The surface this nanobody covers on bacterial alkyl hydroperoxide reductase C is made mostly of β-strands, with a few loop residues alongside, and mixes hydrophobic side chains with charged ones. The target sequence may represent just one domain of the protein.

Target: MSRSQTVINGIIIPSEWNEKGEIQNIAIVTFDEDTFLISRNNHAKTLMNSLRKTVTLSGKVSMKGIRKEICISKFQIHEP

Starting nanobody: QVQLQESGGGLVQAGDSLRLSCAASGRTSGINEMGWFRQAPGKEREFVAASYRGTDYADSVKGRFTISRNNAKNTVYLQMNSLKPEDTAVYYCVALRFESRGGGQVLDASVYWGQGTQVTVSS

The predicted pose of the binder on its target:
Amino acid sequence: MSRSQTVINGIIIPSEWNEKGEIQNIAIVTFDEDTFLISRNNHAKTLMNSLRKTVTLSGKVSMKGIRKEICISKFQIHEP
Amino acid sequence: QVQLQESGGGLVQAGDSLRLSCAASGRTSGINEMGWFRQAPGKEREFVAASYRGTDYADSVKGRFTISRNNAKNTVYLQMNSLKPEDTAVYYCVALRFESRGGGQVLDASVYWGQGTQVTVSS
Repeated sequence: MSRSQTVINGIIIPSEWNEKGEIQNIAIVTFDEDTFLISRNNHAKTLMNSLRKTVTLSGKVSMKGIRKEICISKFQIHEP
Repeated sequence: QVQLQESGGGLVQAGDSLRLSCAASGRTSGINEMGWFRQAPGKEREFVAASYRGTDYADSVKGRFTISRNNAKNTVYLQMNSLKPEDTAVYYCVALRFESRGGGQVLDASVYWGQGTQVTVSS
């Protein structure tokens, strides 16, 4: 069960906005043009402050309809 | 679906200016954000500037670099003034294409990267 963790390296971007244009959700995009939505949890909340930064995520990937989504268990923000 | 072509890189002296261009082609409707990342040898690809409803800049380039956009041409520009040797990198154009899915306000994001243009700043 826990062995289904996936490691993703990419950049945090906005994925959802409210009517006022405020960011409500984030995604990670990769350097080979893949996109994963990020499930809401405390890690995702912390990463809202890291838009456009390069990060490494570890978590369980699932499908929500046609979308890939990661529920983050660990992350590392890569500072320049 | 979207292709990005960078141009304008080259070799310059410290203190010089350069202007980079990136033209998007293909399925360009829905491109919400265009921007620039850069990668110096041995380093991670790092954010430089983005153009969307507003603009955003990395702290290291604020006041020296200006991003602008011509939406009719699907082209983004990066004016780089007061160049320093630490600005030496491959500069990559990025485009984010957003679209609504289902009945909500949730946008599905797609990312596209250019092949990069080399900027070298000698002292």

Residues are numbered sequentially along each chain, not by an antibody scheme. All structures and binding effects here are computed, and confirming them would take experiments.

At the start, the binder's CDR3 lies across target I13, W17, V29 and T35. Its framework covers target I11 and F31, while CDR1 and CDR2 gather around target R52. Each step modifies the best design so far and is compared with it.

Step 1 is L96F in CDR3, where the leucine rests against target I13. Swap in L96F and the binder is predicted to bind about as well as before. The phenylalanine meets the same isoleucine, so the site seems to accept a larger hydrophobic group without rewarding it. L96 stays.

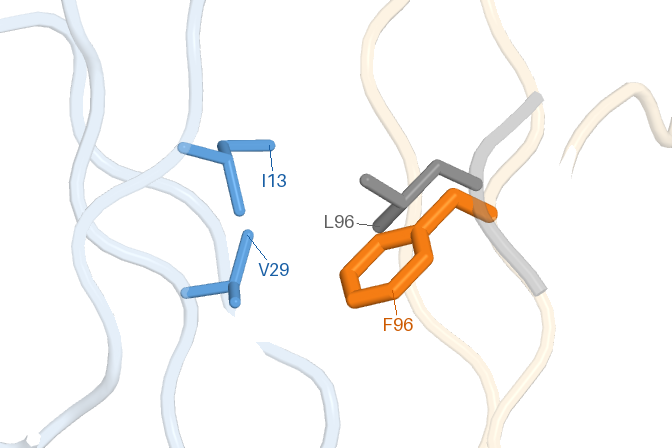
L96F near target I13 and V29, with the old side chain in gray, the new one in orange and target residues in blue. The close-ups each come from a single predicted structure, whose polar contacts are dashed; the text counts only contacts that most of the models share.

Step 2 is Q105N/L107Q, both in CDR3. Q105 grazes target E16 and W17, and L107 grazes target S15. What this variant does to predicted binding is reduce it sharply. The model finds no reliable placement for the binder. Shortening one side chain and making the other polar may unsettle the loop, but their effects cannot be separated. Neither is kept.

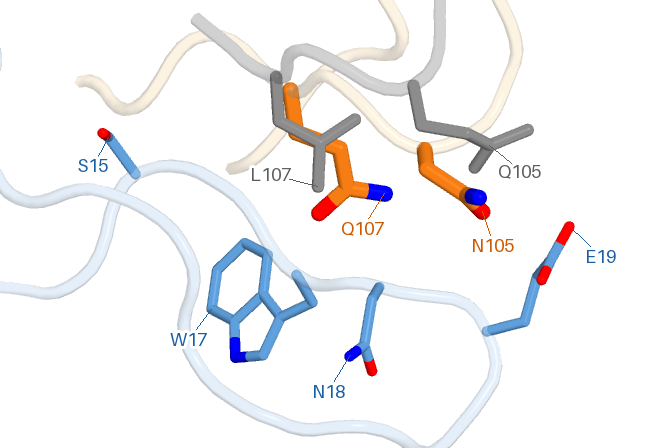
Q105N/L107Q with target S15, W17, N18 and E19.

Step 3 is Y52M in CDR2, at a tyrosine that only brushes target R52. Y52M in the binder greatly weakens predicted binding, and no dependable complex emerges. So light a contact does not explain the loss, though the tyrosine may help shape the binder's own loops. It stays.

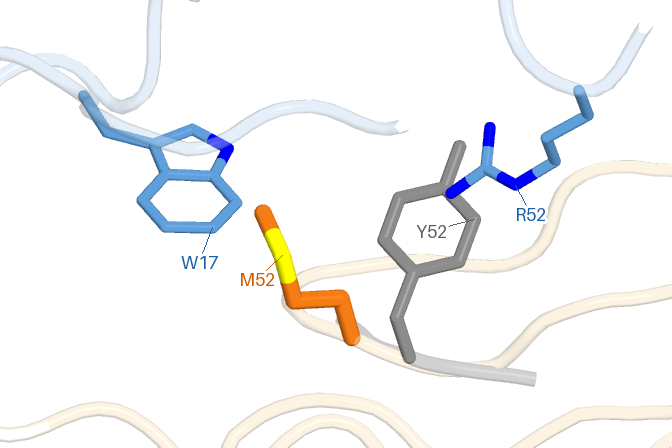
Y52M with target W17 and R52.

Step 4 brings us to A50L in CDR2, where the alanine sits against target R52. The change hurts predicted binding. Leucine still reaches that arginine, and binder Q105 gains a backbone-to-backbone hydrogen bond with target W17. However, binder F47 and D56 lose their packing and salt bridge with target R52, and binder L96 leaves target I13. The added bulk probably crowds the arginine's surroundings, and A50 is retained.

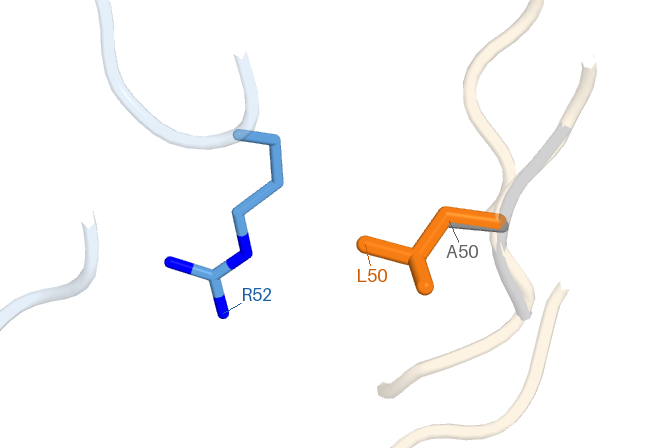
A50L beside target R52, with the old binder laid onto the new pose.

Step 5 is R53K/L107H. R53, in CDR2, lightly touches target G21, as L107 does target S15. When this pair is modeled, the complex is strongly destabilized. The histidine lies against target W17 and its backbone hydrogen-bonds to that of S15, but the lysine finds no lasting partner, and binder R45 loses its backbone hydrogen bond to target T54. These shifts do not clearly account for so large a drop. Both changes are discarded.

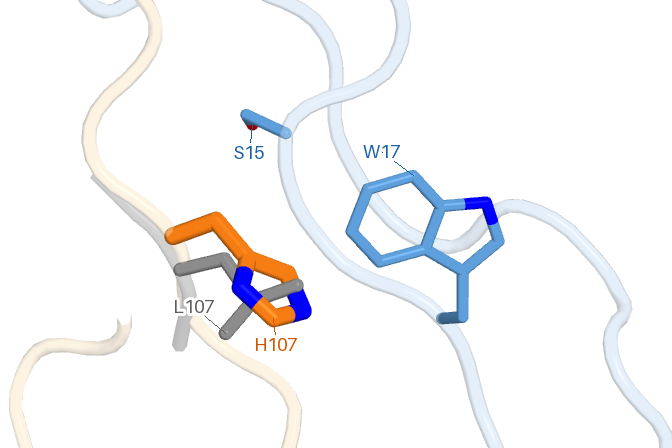
L107H with target S15 and W17.

Step 6 is Y52Q/F98W. Binder Y52 skims target R52, and F98 in CDR3 lies against target W17. If we introduce the pair, we see much looser predicted binding, with no trustworthy pose. Since replacing Y52 alone was already costly, losing the tyrosine could be enough, and little can be concluded about the tryptophan. Neither change is carried forward.

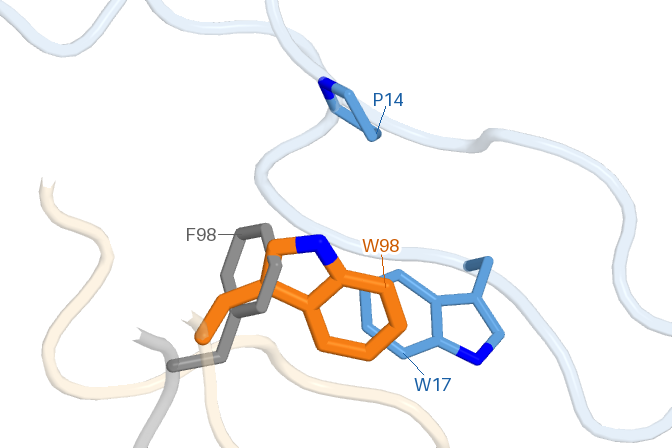
F98W with target P14 and W17.

Step 7 is A50T/L107A, at the alanine against target R52 and the leucine at the edge of target S15. Swap these in and the binder ends up far weaker in the prediction, without a settled position on the target. Branched threonine may crowd position 50, as leucine seemed to, or trimming L107 may remove support for CDR3. The best design so far is unchanged.

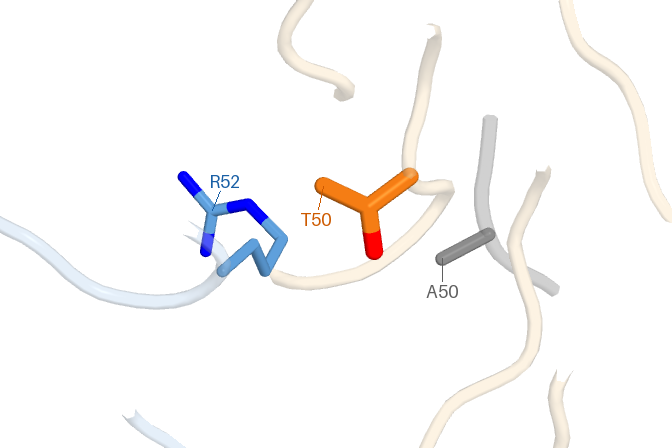
A50T beside target R52.

Step 8 is R53L/L107Y, replacing residues in slight contact with target G21 and S15, respectively. The effect on computed binding is a steep reduction, and the binder cannot be placed with confidence. Every variant at 107 has now fared badly, but always alongside another change, so the leucine's own importance remains uncertain. Both original residues stay.

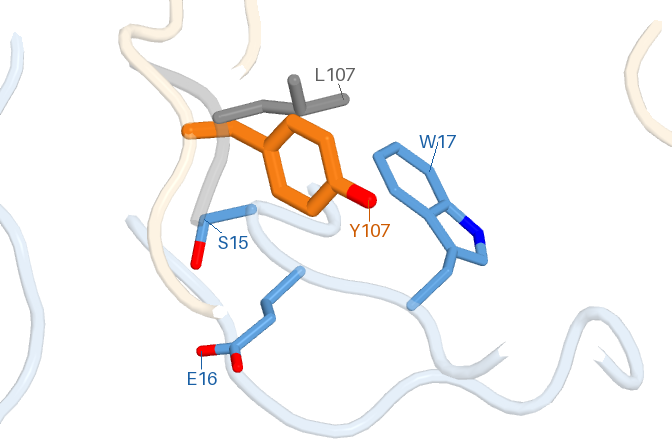
L107Y with target S15, E16 and W17.

Step 9 is E33D/L96A. Binder E33, in CDR1, forms a salt bridge with target R52, while L96 covers target I13. E33D/L96A in the binder severely weakens predicted binding and yields no credible complex. Aspartate keeps the charge but has less reach, and alanine gives up most of a hydrophobic side chain. Either could be responsible, and both are dropped.

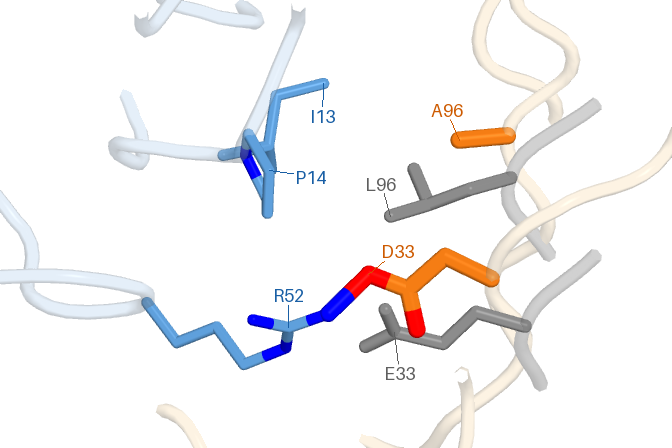
E33D/L96A with target I13, P14 and R52.

For step 10, consider E33F/V111L. Binder E33 pairs with target R52, and V111 in CDR3 nestles against target V29 and the target's own E33. The combination is predicted to hurt binding badly, leaving the pose unresolved. Phenylalanine cannot form the salt bridge, and leucine may not fit the valine's space, but this step cannot divide the blame. The pair is set aside.

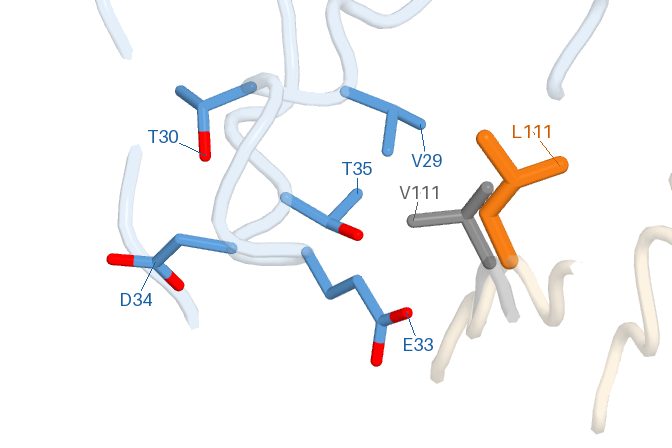
V111L with target V29, T30, E33, D34 and T35.

Step 11 is Y52W/F98I, at the tyrosine skimming target R52 and the phenylalanine against target W17. When these changes are modeled, the complex is heavily destabilized and no reliable arrangement appears. Keeping an aromatic ring at 52 does not suffice in this pairing, although isoleucine at 98 may carry a cost of its own. Neither is adopted.

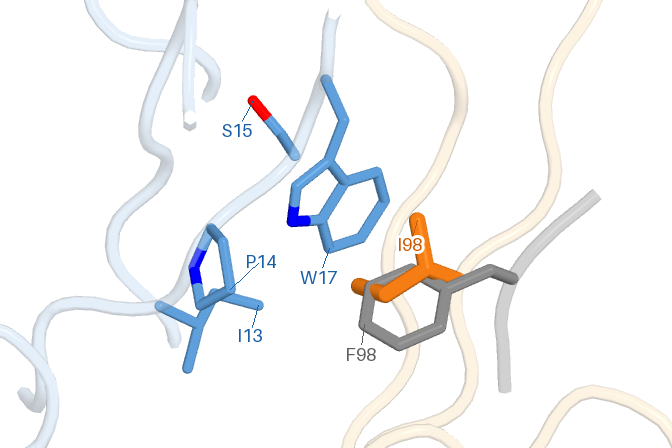
F98I with target I13, P14, S15 and W17.

Step 12 is R101Y/A109L, both in CDR3. R101 sits close to target R67, positive charge beside positive charge, and A109 makes a backbone hydrogen bond to target T35. If we introduce these changes, we see tighter predicted binding. L109 keeps the hydrogen bond and also reaches target I13, while Y101 has no persistent target contact. Relief of repulsion and added hydrophobic packing are both plausible contributors. This variant becomes the best design so far.

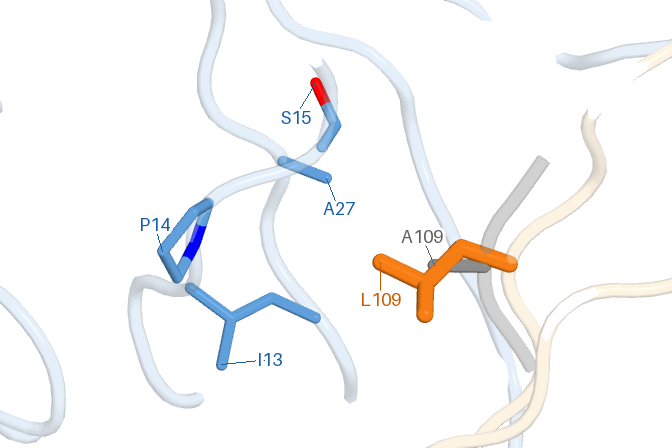
A109L with target I13, P14, S15 and A27.

Step 13 is D108I in CDR3. In the current design, the aspartate forms a salt bridge with target R67. Swap in D108I and the result is a stronger predicted binder. Isoleucine lies against target I66 and R67, and binder F98 picks up a contact with target S15. An exposed salt bridge often contributes little because water competes for both charges, so covering I66 and the arginine's hydrocarbon stem may be worth more. D108I is carried forward.

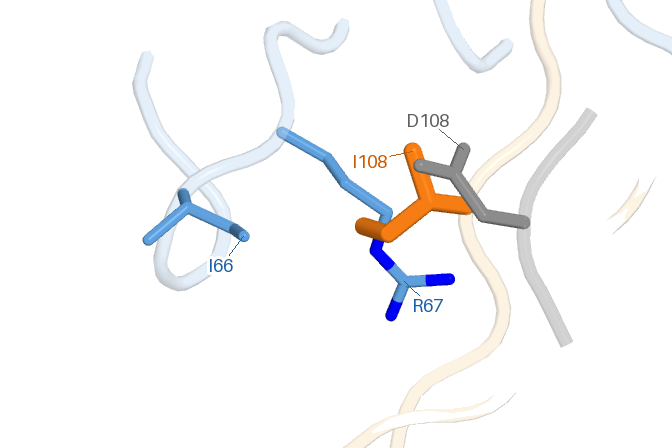
D108I with target I66 and R67.

Step 14 is V111L alone, at the valine tucked against target V29 and E33. What it does to predicted binding is cut it drastically, with no convincing pose remaining. Both residues are hydrophobic, which suggests that shape is the issue: valine is short and branches next to the backbone, whereas leucine projects farther. This change could also have been enough to spoil step 10. V111 stays.

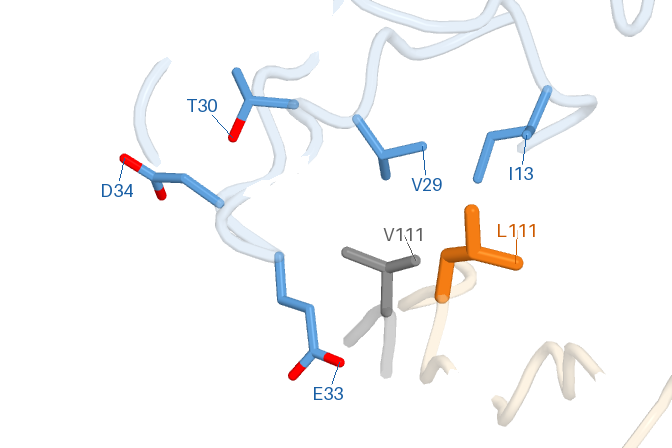
V111L with target I13, V29, T30, E33 and D34.

Step 15 is F98Q/L109F. F98 now touches target S15 and W17, while L109 contacts target I13 and V29 and hydrogen-bonds through the backbone to T35. F98Q/L109F in the binder greatly weakens predicted binding. The pose shifts, with Q98 making no stable contact and F109 lying against target W17 instead.

Binder I108 loses target I66, and binder V111 loses target E33. Binder W113 gains packing against that glutamate but gives up its hydrogen bond to the backbone of target T30. An oversized ring at 109, lost packing at 98, or both may displace the loop. Neither change is kept.

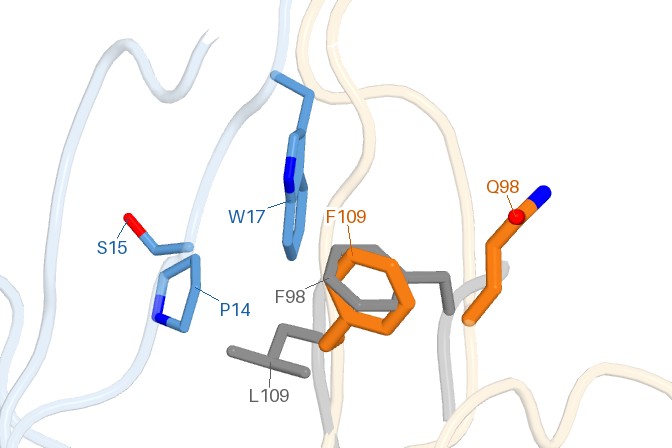
F98Q/L109F with target P14, S15 and W17, the old binder laid onto the new pose.

Step 16 turns to N32D/F98R. N32, in CDR1, brushes target W17, and F98 rests on target S15 and W17. The pair helps predicted binding. D32 has no lasting target contact, but R98 keeps the phenylalanine's partners and adds a hydrogen bond to the backbone of target P14, despite coming near the like charge of target R52. Binder Y52 now meets target W17, and binder L107 settles against target S15 and E16, while binder A50 and D56 lose their hold on target R52.

Arginine may suit this spot because it can both lie along an aromatic ring and donate hydrogen bonds, though the contribution of D32 is not isolated. Both changes enter the best design so far.

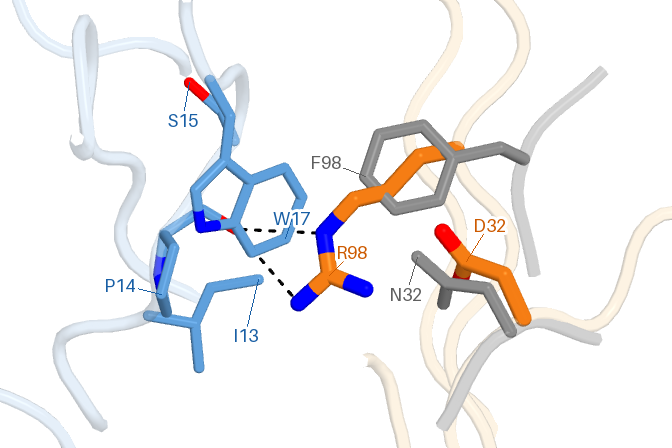
N32D/F98R with target I13, P14, S15 and W17.

Step 17 is E33L, at the binder glutamate that bridges to target R52. When E33L is modeled, the complex is severely destabilized and its geometry becomes uncertain. This single change points to the glutamate itself as important. The earlier aspartate and phenylalanine variants, though paired with other changes, fit a need for both negative charge and reach. E33 is retained.

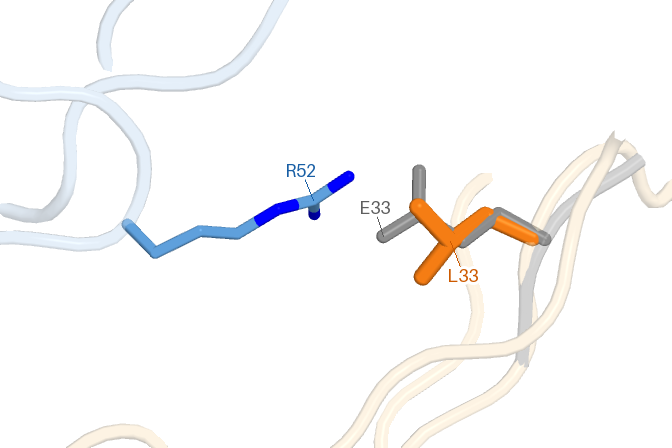
E33L beside target R52, with the variant laid onto the earlier design's pose.

Step 18 is R98D/S110T, both in CDR3. R98 hydrogen-bonds to the backbone of target P14, lies against S15 and W17 and sits near R52, while binder S110 grazes target T35. If we introduce the pair, we see far looser predicted binding and no dependable pose. Aspartate would remove the repulsion with target R52, but is short and cannot donate the hydrogen bond. That is a likely cost, although the threonine may also matter. Both are rejected.

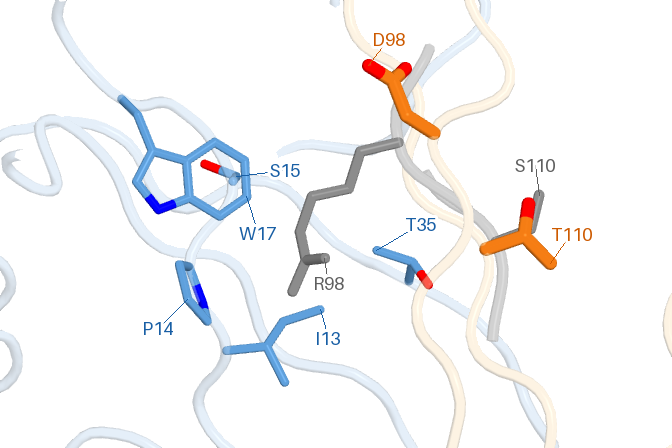
R98D/S110T with target I13, P14, S15, W17 and T35.

Step 19 is R53N in CDR2, where the arginine now lies against target W17. Swap in R53N and the binder is predicted to end up much weaker. Asparagine contacts target G21 instead. Binder D32 reaches target W17, and binder A50 and D56 regain target R52. Meanwhile, binder R98 moves away from that arginine and loses its hydrogen bond to target P14, and binder V106 leaves target R67. R53 may help organize the residues around the tryptophan, a role that lysine and leucine might also fill poorly. It stays.

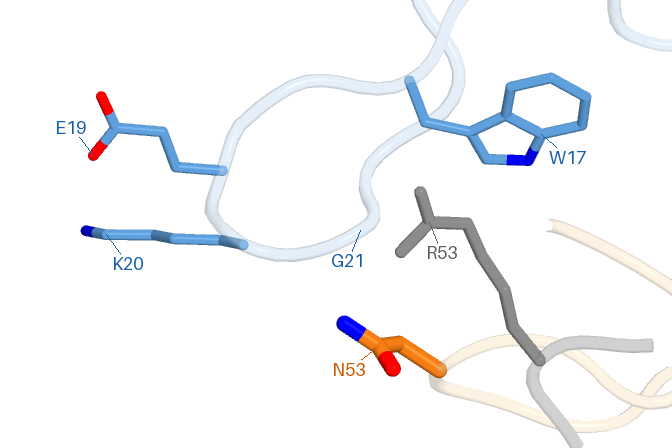
R53N with target W17, E19, K20 and G21.

The best design overall comes from step 16 and carries N32D/F98R/R101Y/D108I/A109L. Its interface is modeled with confidence, and its predicted binding is far better than that of the starting nanobody.

Final nanobody: QVQLQESGGGLVQAGDSLRLSCAASGRTSGIDEMGWFRQAPGKEREFVAASYRGTDYADSVKGRFTISRNNAKNTVYLQMNSLKPEDTAVYYCVALRRESYGGGQVLILSVYWGQGTQVTVSS

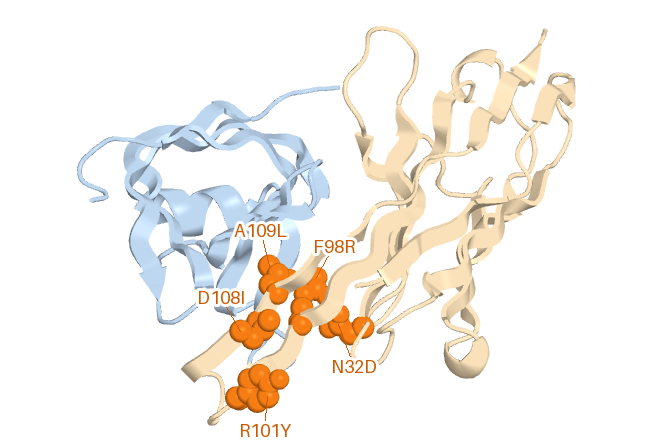
The whole final complex, with the target in pale blue, the binder in pale orange and side chains that differ from the start as orange spheres.

On this target, the predictions favor a CDR3 with hydrophobic side chains of well-matched size. Leucine or phenylalanine at binder 96 and leucine at 109 cover target I13, valine at 111 fits against target V29, and isoleucine at 108 covers target I66 and R67. The backbone at binder 109 hydrogen-bonds to target T35. Beside these, framework F37, R45 and W113 cover target I11 and F31, although those binder positions are never varied.

Around target R52, the predictions favor glutamate at binder 33 and a small alanine at 50. Around target W17, they favor tyrosine at binder 52 and arginine at 53, together with an arginine at 98 that reaches the backbone of target P14. The support for R98 comes jointly with D32, just as the support for L109 comes jointly with removing the positive charge at 101, near target R67.

The changes to avoid, by these predictions, are added bulk at binder 50 or 111, loss of the glutamate at 33, and replacement of Y52 or R53, even where their starting contacts look slight. L107 is also safest left alone, on weaker evidence from paired changes.